The target is spermine/spermidine acetyltransferase from Rhodobacterales.

Target sequence: MPISLRPVSPEDFDLVCHIQVEADQILFSGTVAQAFAANEEGVDFHAILDQDRPVGFFKLDWLFHQQYGFAQANELGLRAFMIDRRHQGKGVATAAVRTLKSYIPGLYPSHKAVVLTVNMQNVPAIRCYKAGGFVDTGDIYPHGMAGPQHIMRLDL

Starting minibinder sequence: MKTKKELEKEEKKEATAVILYDTYSEIDDGLRKIMNNPKVSKEIKKAAEELHPKVMEVYWKHFELIKKM

A model of the two together, with the target as the first chain:
Amino acid sequence: MPISLRPVSPEDFDLVCHIQVEADQILFSGTVAQAFAANEEGVDFHAILDQDRPVGFFKLDWLFHQQYGFAQANELGLRAFMIDRRHQGKGVATAAVRTLKSYIPGLYPSHKAVVLTVNMQNVPAIRCYKAGGFVDTGDIYPHGMAGPQHIMRLDL
Amino acid sequence: MKTKKELEKEEKKEATAVILYDTYSEIDDGLRKIMNNPKVSKEIKKAAEELHPKVMEVYWKHFELIKKM
Repeated sequence: MPISLRPVSPEDFDLVCHIQVEADQILFSGTVAQAFAANEEGVDFHAILDQDRPVGFFKLDWLFHQQYGFAQANELGLRAFMIDRRHQGKGVATAAVRTLKSYIPGLYPSHKAVVLTVNMQNVPAIRCYKAGGFVDTGDIYPHGMAGPQHIMRLDL
Repeated sequence: MKTKKELEKEEKKEATAVILYDTYSEIDDGLRKIMNNPKVSKEIKKAAEELHPKVMEVYWKHFELIKKM
């Protein structure tokens, strides 16, 4: 199962618009449509491909340190990580996370790490990030939208 | 195969989750802009810091309601 990652420009909504998570997952990640509508400064969009099929979406936020005091300027935020519900439970998410370390440096050569927060109740996501190489820093971000979050880091 | 009733229930659940996420993420963003702006007084920042967890607690209660739909 060859998983690859690629950039998505703000003009390429059609490439990823079909990626939908379950309703209760929306409360953690939002939707692809919301990401494009928000058009956040300092946020780049990326797709997860199963062979040539777009099956997932995520944000890399290079202004993450401006919103979160635990992050450094040379750390990217991983946000809005989604696998289309029709492709979940098949190891796609873990494979995508494992690919980040080889994918990111070519696009973001000055960044030393990827940082994320994950709700403490989101056990499947925590397991996925750990299996993909993220390390729990032991620090807690207490003000997550859905409650306290673990802060996790992947060194590049 | 899903019935018409099941499809309508799923659509309502999804639409509710979308509206809640969009609304509360805008509030979250707005409060963070206040808290992180160096030109904003300490008093106004403190008020935003006190309000933020109260608003997010309400958001979390919606998560529980969505799970029950």

All structures and effects here are computed rather than measured, resting on a prediction model's assessment of the interface.

The first design puts tryptophan in place of the binder's Ser25 and is predicted to diminish binding sharply. Serine, on helix 1, rests against the target's Met145, whereas the mutant cannot be placed reliably on the target. The starting interface may be unable to accommodate so large a ring.

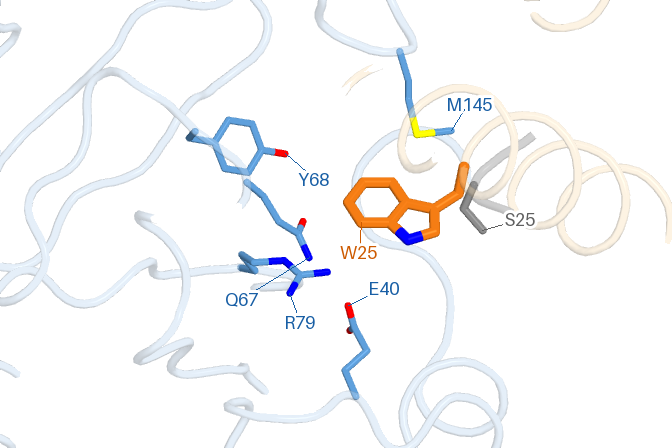
Tryptophan (orange) in place of Ser25 (gray), with target residues including Glu40, Tyr68 and Met145 in blue. Only one of the repeated predictions is pictured each time, with dashes for its possible hydrogen bonds; the text follows the consensus of the predictions, so the two can differ.

Asparagine in place of Asp28, with histidine in place of Phe63, is also predicted to diminish binding greatly. Asp28 originally meets target Met145, and Phe63 lies against target Leu27 and Phe28. No dependable complex emerges for the mutant. A polar imidazole may suit that greasy pair poorly, though either mutation could be responsible.

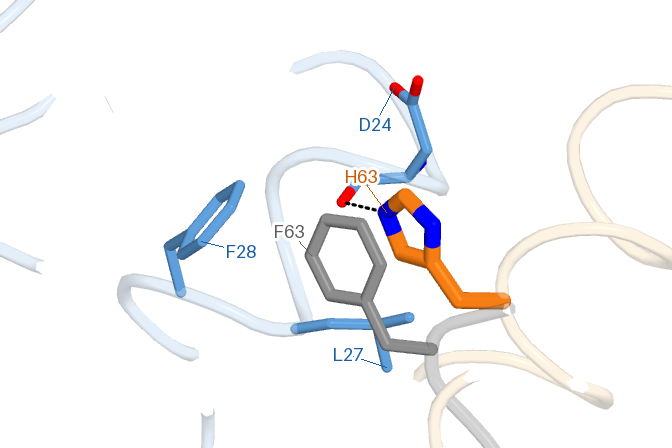
Histidine in place of Phe63, beside target Asp24, Leu27 and Phe28.

Phenylalanine in place of Tyr24 and serine in place of Met56 are together predicted to boost binding greatly. Tyr24 only grazes target Met145, while Phe24 settles against it. On helix 2, Ser56 trades methionine's packing for hydrogen bonds to the backbone of target Gly144 and Met145, plausibly because a small hydroxyl can approach the loop closely. Elsewhere, binder Leu20 reaches target Leu27 and binder Asp22 bonds to target Gln34. Neither mutation is tested alone, and both pass into the incumbent, the best design so far and the base for further changes.

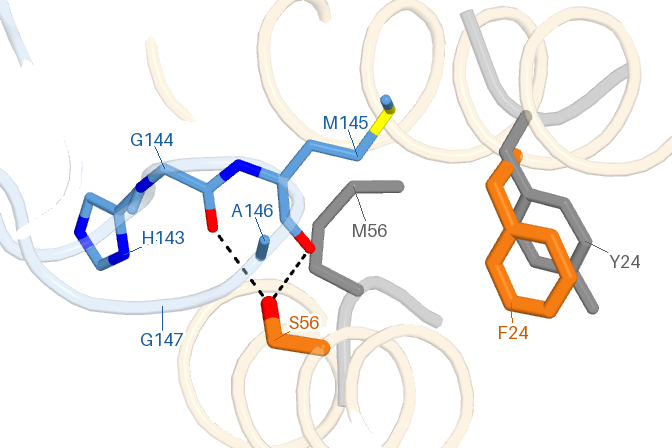
Serine in place of Met56 and phenylalanine in place of Tyr24, with target residues His143 to Gly147.

With valine in place of Ile66, predicted binding is essentially unchanged, so the incumbent stays. The shorter branch keeps target Ala23 and Leu27 but gives up target Asp24, suggesting that this last contact matters little.

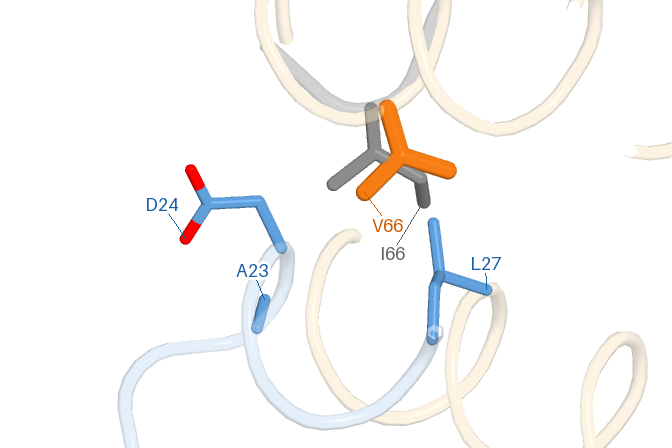
Valine in place of Ile66, near target Ala23, Asp24 and Leu27.

The next design has asparagine in place of Ala17, tryptophan in place of Tyr21, leucine in place of Arg32 and isoleucine in place of Phe63. It is predicted to diminish binding. Asn17 gains a hydrogen bond to the backbone of target Ala23, but Trp21 loses target Ile26, and Ile63 loses target Asp24 and Ala146. Leu32 touches target His143, abandoning arginine's bond to target Gln67 and contact with target Tyr68. These losses may collectively outweigh the gains.

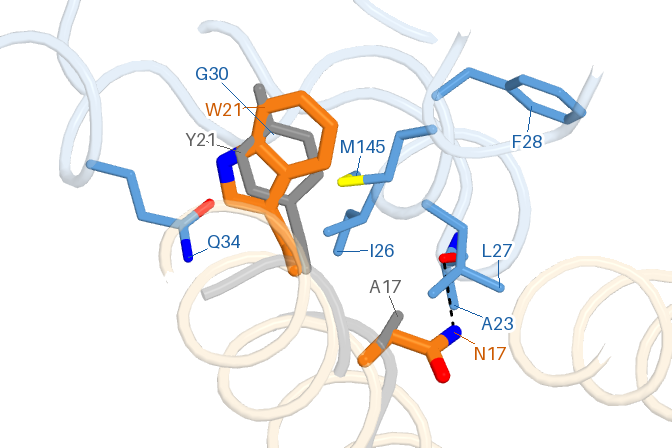
Tryptophan in place of Tyr21 and asparagine in place of Ala17, with target Ala23, Ile26, Leu27 and Gln34.

Glycine in place of Tyr59 is predicted to diminish binding. Tyrosine bridges two target segments, hydrogen bonding to the backbone of Leu27 while lying against Leu27, Met145 and Ala146. Glycine keeps only a faint touch on target Met145, and helix 1 loses some packing with target Ile26 and Leu27. The ring therefore seems to support its neighbours' contacts too.

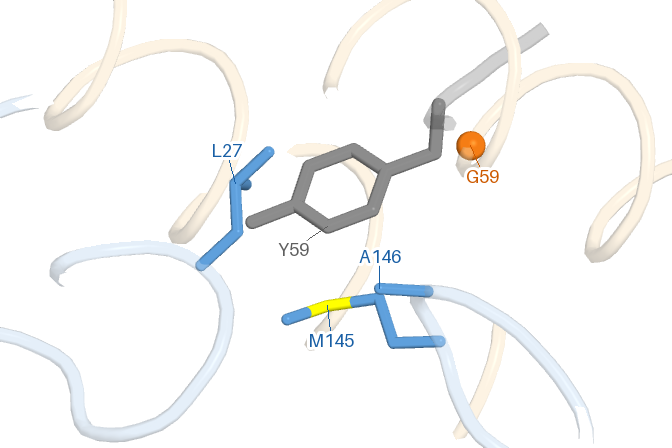
Glycine in place of Tyr59, facing target Leu27, Met145 and Ala146.

Combining leucine in place of Val18 with lysine in place of Tyr59 is predicted to diminish binding severely. In the incumbent, Val18 touches target Ile26 and bonds through its own backbone to target Gln34. The mutant has no convincing bound arrangement. Putting a charge in tyrosine's nonpolar surroundings is a plausible cause, although leucine may contribute.

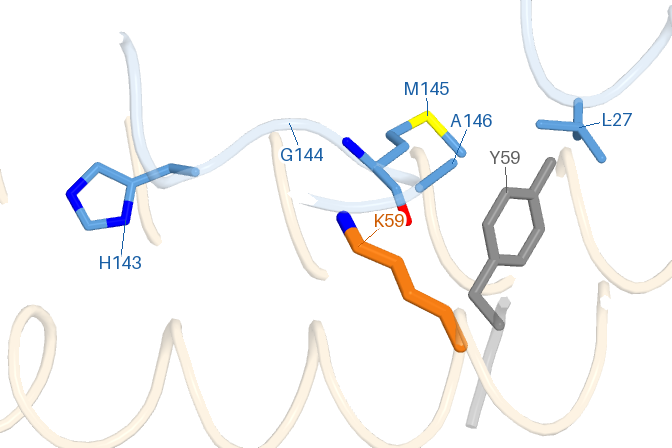
Lysine in place of Tyr59, with target Leu27 and His143 to Ala146.

Glutamate in place of Val18 and tryptophan in place of Tyr21 leave predicted binding about level, and neither is kept. Glu18 retains valine's contacts and adds target Thr31. Trp21 exchanges target Ile26 for Phe28 while holding tyrosine's other partners, so another large aromatic appears tolerable in this pairing.

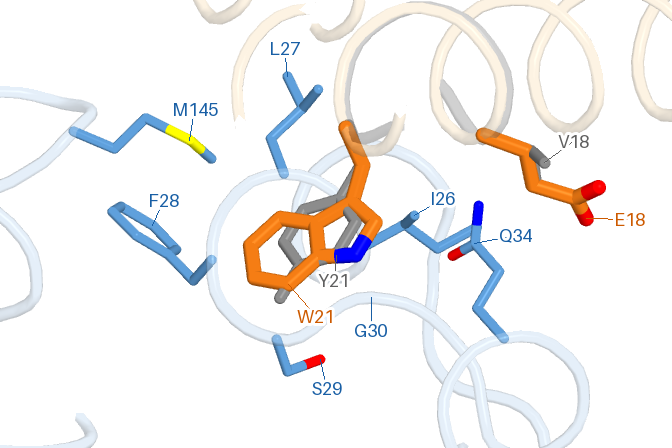
Tryptophan in place of Tyr21 and glutamate in place of Val18, with target Ile26 to Gly30, Gln34 and Met145.

A design with asparagine in place of Val18 and tryptophan in place of Asp28 is predicted to diminish binding greatly. Asn18 adds a hydrogen bond to target Gln34 but leaves target Ile26. Trp28 spreads over target His143, Gly144 and Met145, where aspartate meets only Met145. Meanwhile, binder Phe24 loses target Met145 and binder Leu20 loses target Leu27. The new contacts may come at the expense of more useful ones.

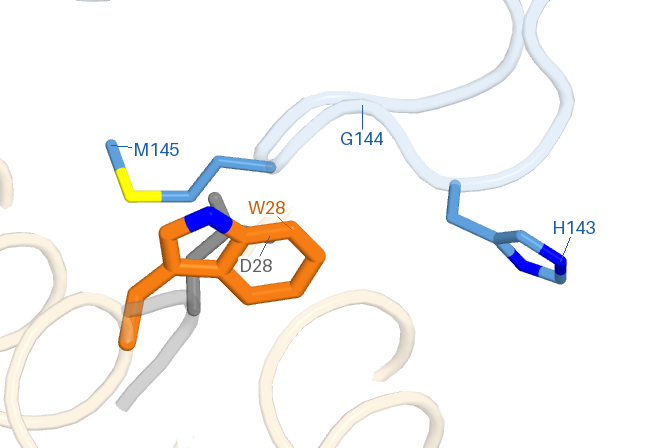
Tryptophan in place of Asp28, alongside target His143, Gly144 and Met145.

Isoleucine in place of Val18 makes little difference to predicted binding. It preserves the contacts with target Ile26 and Gln34 and extends to target Thr31, an addition apparently too small to displace the incumbent.

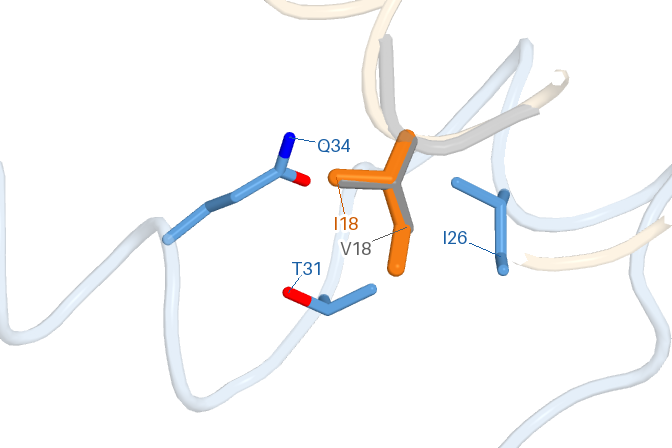
Isoleucine in place of Val18, with target Ile26, Thr31 and Gln34.

For threonine in place of Asp28, predicted binding again holds steady, and the incumbent remains. Both side chains lean on target Met145, which binder Ser25 now also reaches. The negative charge at position 28 seems dispensable.

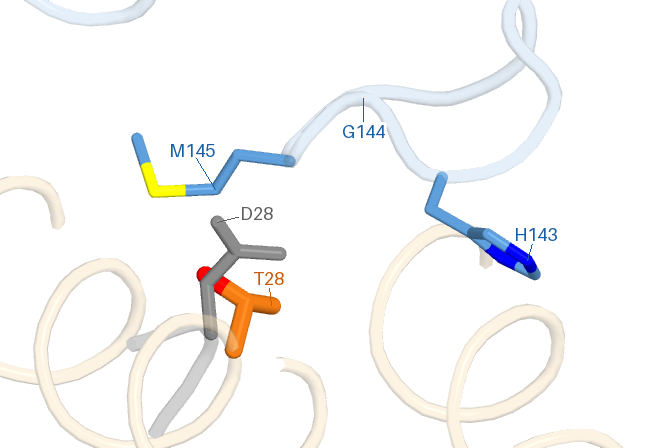
Threonine in place of Asp28, near target His143, Gly144 and Met145.

Another design brings alanine in place of Val18, lysine in place of Glu49, phenylalanine in place of Tyr59 and arginine in place of Trp60. The set is predicted to diminish binding steeply. Ala18 falls short of target Ile26, and Lys49 lacks even glutamate's marginal contact with target His143. Phe59 retains the ring's packing but has no hydroxyl for the backbone of target Leu27. Arg60 surrenders tryptophan's contacts with target Phe28 and Gln121. The cost of each loss cannot be separated.

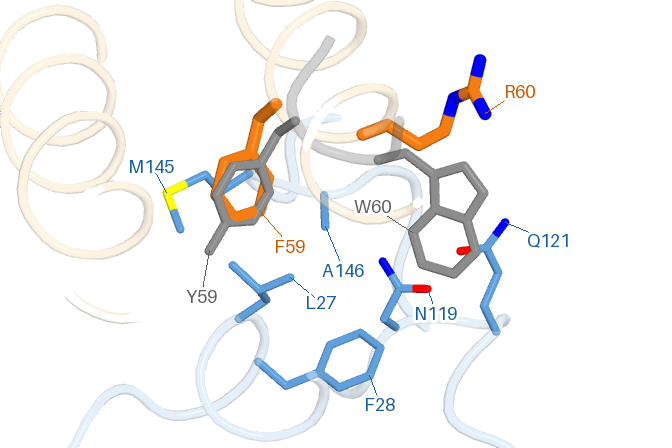
Phenylalanine in place of Tyr59 and arginine in place of Trp60, with target Leu27, Phe28, Gln121 and Ala146.

Proline in place of Glu14, glutamine in place of Ala17, isoleucine in place of Phe63 and methionine in place of Ile66 are jointly predicted to diminish binding greatly. The original residues face the target's Ala23 to Phe28 stretch, Glu14 only loosely. The mutant's placement is too uncertain to read contacts from. Proline could disrupt helix 1, and glutamine could crowd the space that alanine fills.

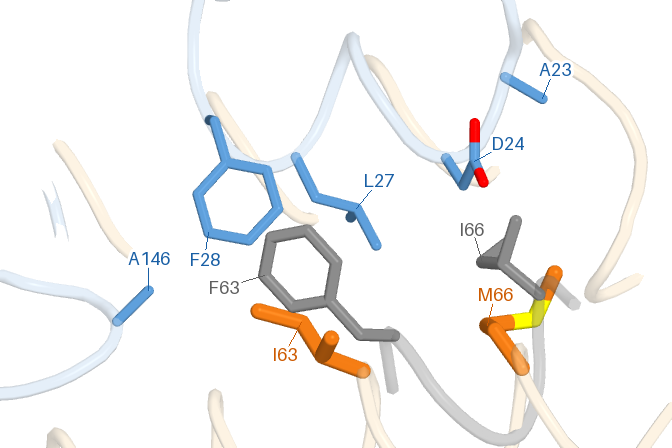
Isoleucine in place of Phe63 and methionine in place of Ile66, with target Ala23, Asp24, Leu27 and Phe28.

Isoleucine in place of Val18, tryptophan in place of Ser25, valine in place of Ile66 and methionine in place of Lys67 are together predicted to boost binding, making this the incumbent. Where Ser25 skims target Met145, Trp25 covers target Gln34, Ala38 and Glu40. Ile18 adds target Thr31 but loses the backbone bond to target Gln34. Val66 keeps only target Leu27, and Met67 meets target Asp24 as lysine does.

Since the mutations at 18 and 66 are each neutral alone, the gain may come from Trp25, Met67 or the combination. The same tryptophan fares badly in the starting design, which suggests that its effect depends on the surrounding sequence.

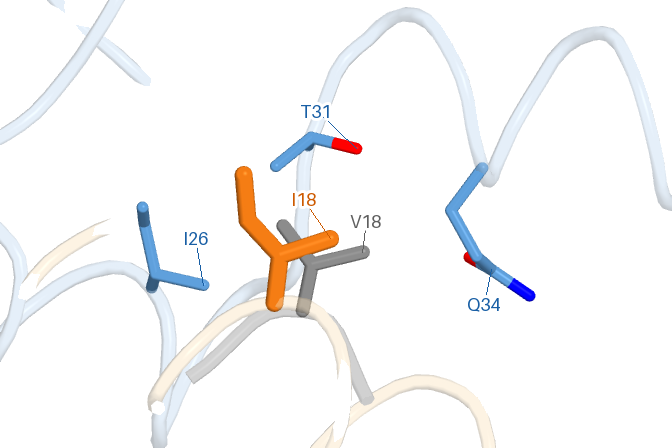
Isoleucine in place of Val18, beside target Ile26, Thr31 and Gln34.

With leucine in place of Asn36 and phenylalanine in place of His52, predicted binding scarcely moves, and the incumbent stands. The new residues still touch target Gln67 and His143, respectively, but lose the hydrogen bonds to their backbones. Those bonds may add little, or nonpolar packing may compensate.

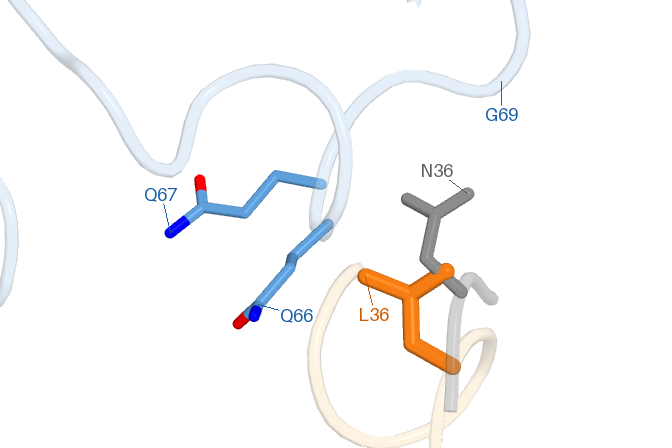
Leucine in place of Asn36, with target Gln66, Gln67 and Gly69.

Next come valine in place of Ile18, histidine in place of Asp28, methionine in place of Ser56 and isoleucine in place of Val66, a combination predicted to diminish binding sharply. Positions 28 and 66 keep their partners, while Val18 loses target Thr31. Met56 rests on target Met145 but forfeits serine's bonds to the backbone of target Gly144, Met145 and Gly147. That is the likeliest cause, given the earlier gain when Ser56 arrives, though it is not isolated.

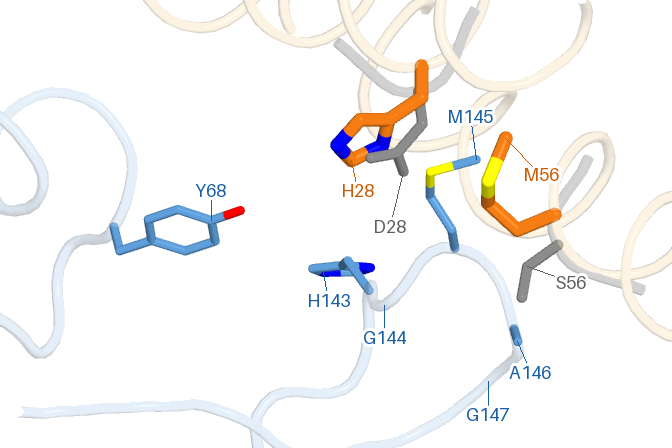
Methionine in place of Ser56 and histidine in place of Asp28, with target Tyr68 and His143 to Gly147.

Tyrosine in place of Val66 is predicted to diminish binding greatly. Both residues touch target Leu27, so the local contact does not explain the result. Farther away, binder Ala17 loses target Ala23 and binder Trp25 loses target Gln34 and Ala38, despite new hydrogen bonds along helix 1. The bulky ring may shift how the whole binder sits.

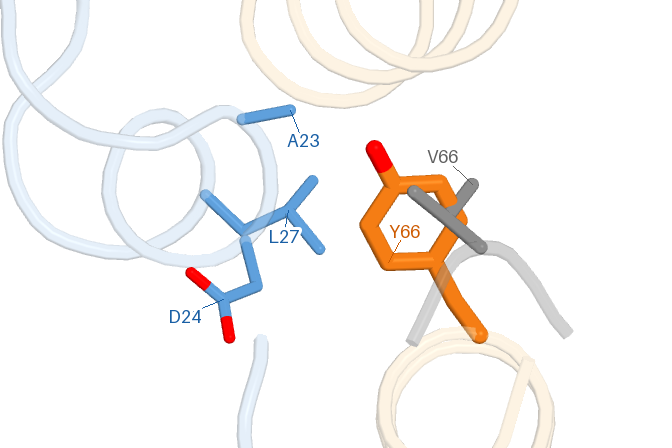
Tyrosine in place of Val66, facing target Ala23, Asp24 and Leu27.

Methionine in place of Phe63 is predicted to boost binding and joins the incumbent. It touches the same target residues as the ring: Leu27, Phe28 and Ala146. Its flexibility may let the helices settle more favorably, since binder Lys13 gains a salt bridge with target Asp24, binder Arg32 bonds to the backbone of target His143, and binder Met67 reaches target Leu27, which binder Leu20 leaves.

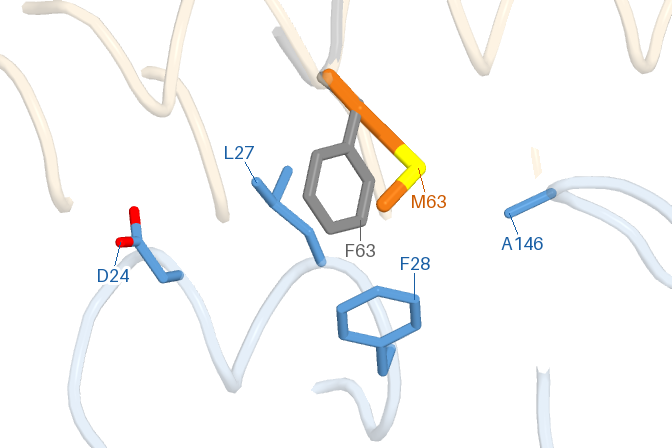
Methionine in place of Phe63, with target Asp24, Leu27, Phe28 and Ala146.

A design carrying glycine in place of Ala17, phenylalanine in place of Tyr21, tyrosine in place of Phe24 and leucine in place of Arg32 is predicted to diminish binding severely. Gly17 loses alanine's close fit with target Ala23, Ile26 and Leu27. Phe21 loses target Ile26, while Tyr24 still meets target Met145. Leu32 cannot make arginine's hydrogen bonds to target Tyr68, Tyr141 and His143. Weakening contacts at both ends of the helix 1 interface probably contributes.

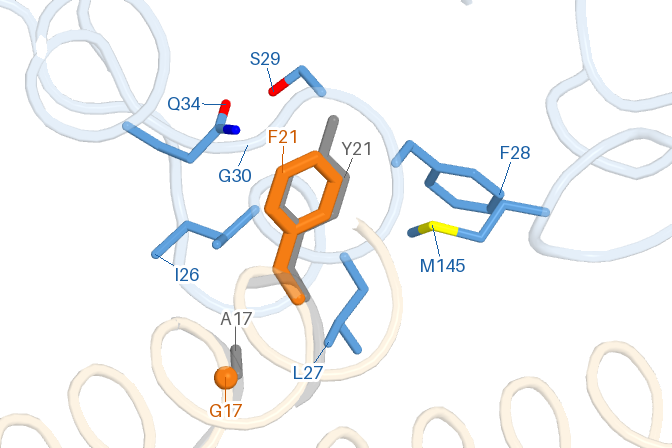
Phenylalanine in place of Tyr21 and glycine in place of Ala17, with target Ile26 to Gly30, Gln34 and Met145.

The best design overall carries Ile18, Phe24, Trp25, Ser56, Met63, Val66 and Met67. Together these mutations are predicted to boost binding greatly over the start, with a confidently modelled interface.

Final sequence: MKTKKELEKEEKKEATAIILYDTFWEIDDGLRKIMNNPKVSKEIKKAAEELHPKVSEVYWKHMELVMKM

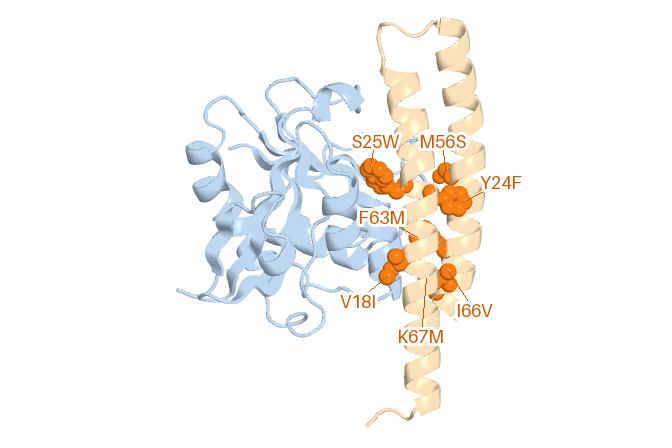
The whole final complex, with the target pale blue, the binder pale orange and side chains that differ from the start as orange spheres.

The predictions favor a binder that surrounds target Leu27 and Met145 with nonpolar surface and hydrogen bonds to the nearby backbone. On binder helix 1, that means alanine at 17, a large aromatic at 21 spanning both target residues, and phenylalanine at 24 against target Met145. In this setting, binder Trp25 extends the interface toward target Ala38. Polar contacts lie at either end, where binder Lys13 and Glu14 pair with target Asp24 and Arg85, and binder Arg32 bonds to target Tyr68, Tyr141 and His143.

On binder helix 2, the favored pattern is a small hydrogen-bonding serine at 56, tyrosine at 59 to bridge the two target segments, and tryptophan at 60 against target Gln121. Flexible methionine at 63 and compact valine or isoleucine at 66 cover target Leu27, joined by binder Met67. Binder positions 18, 28, 36 and 52 allow some variation.

The clearest things to avoid are stripping the side chain from 59 and placing a bulky ring at 66. Designs with several mutations also argue, less directly, against positive charge at 59 or 60, methionine at 56, tryptophan at 28, leucine at 32 and proline within helix 1.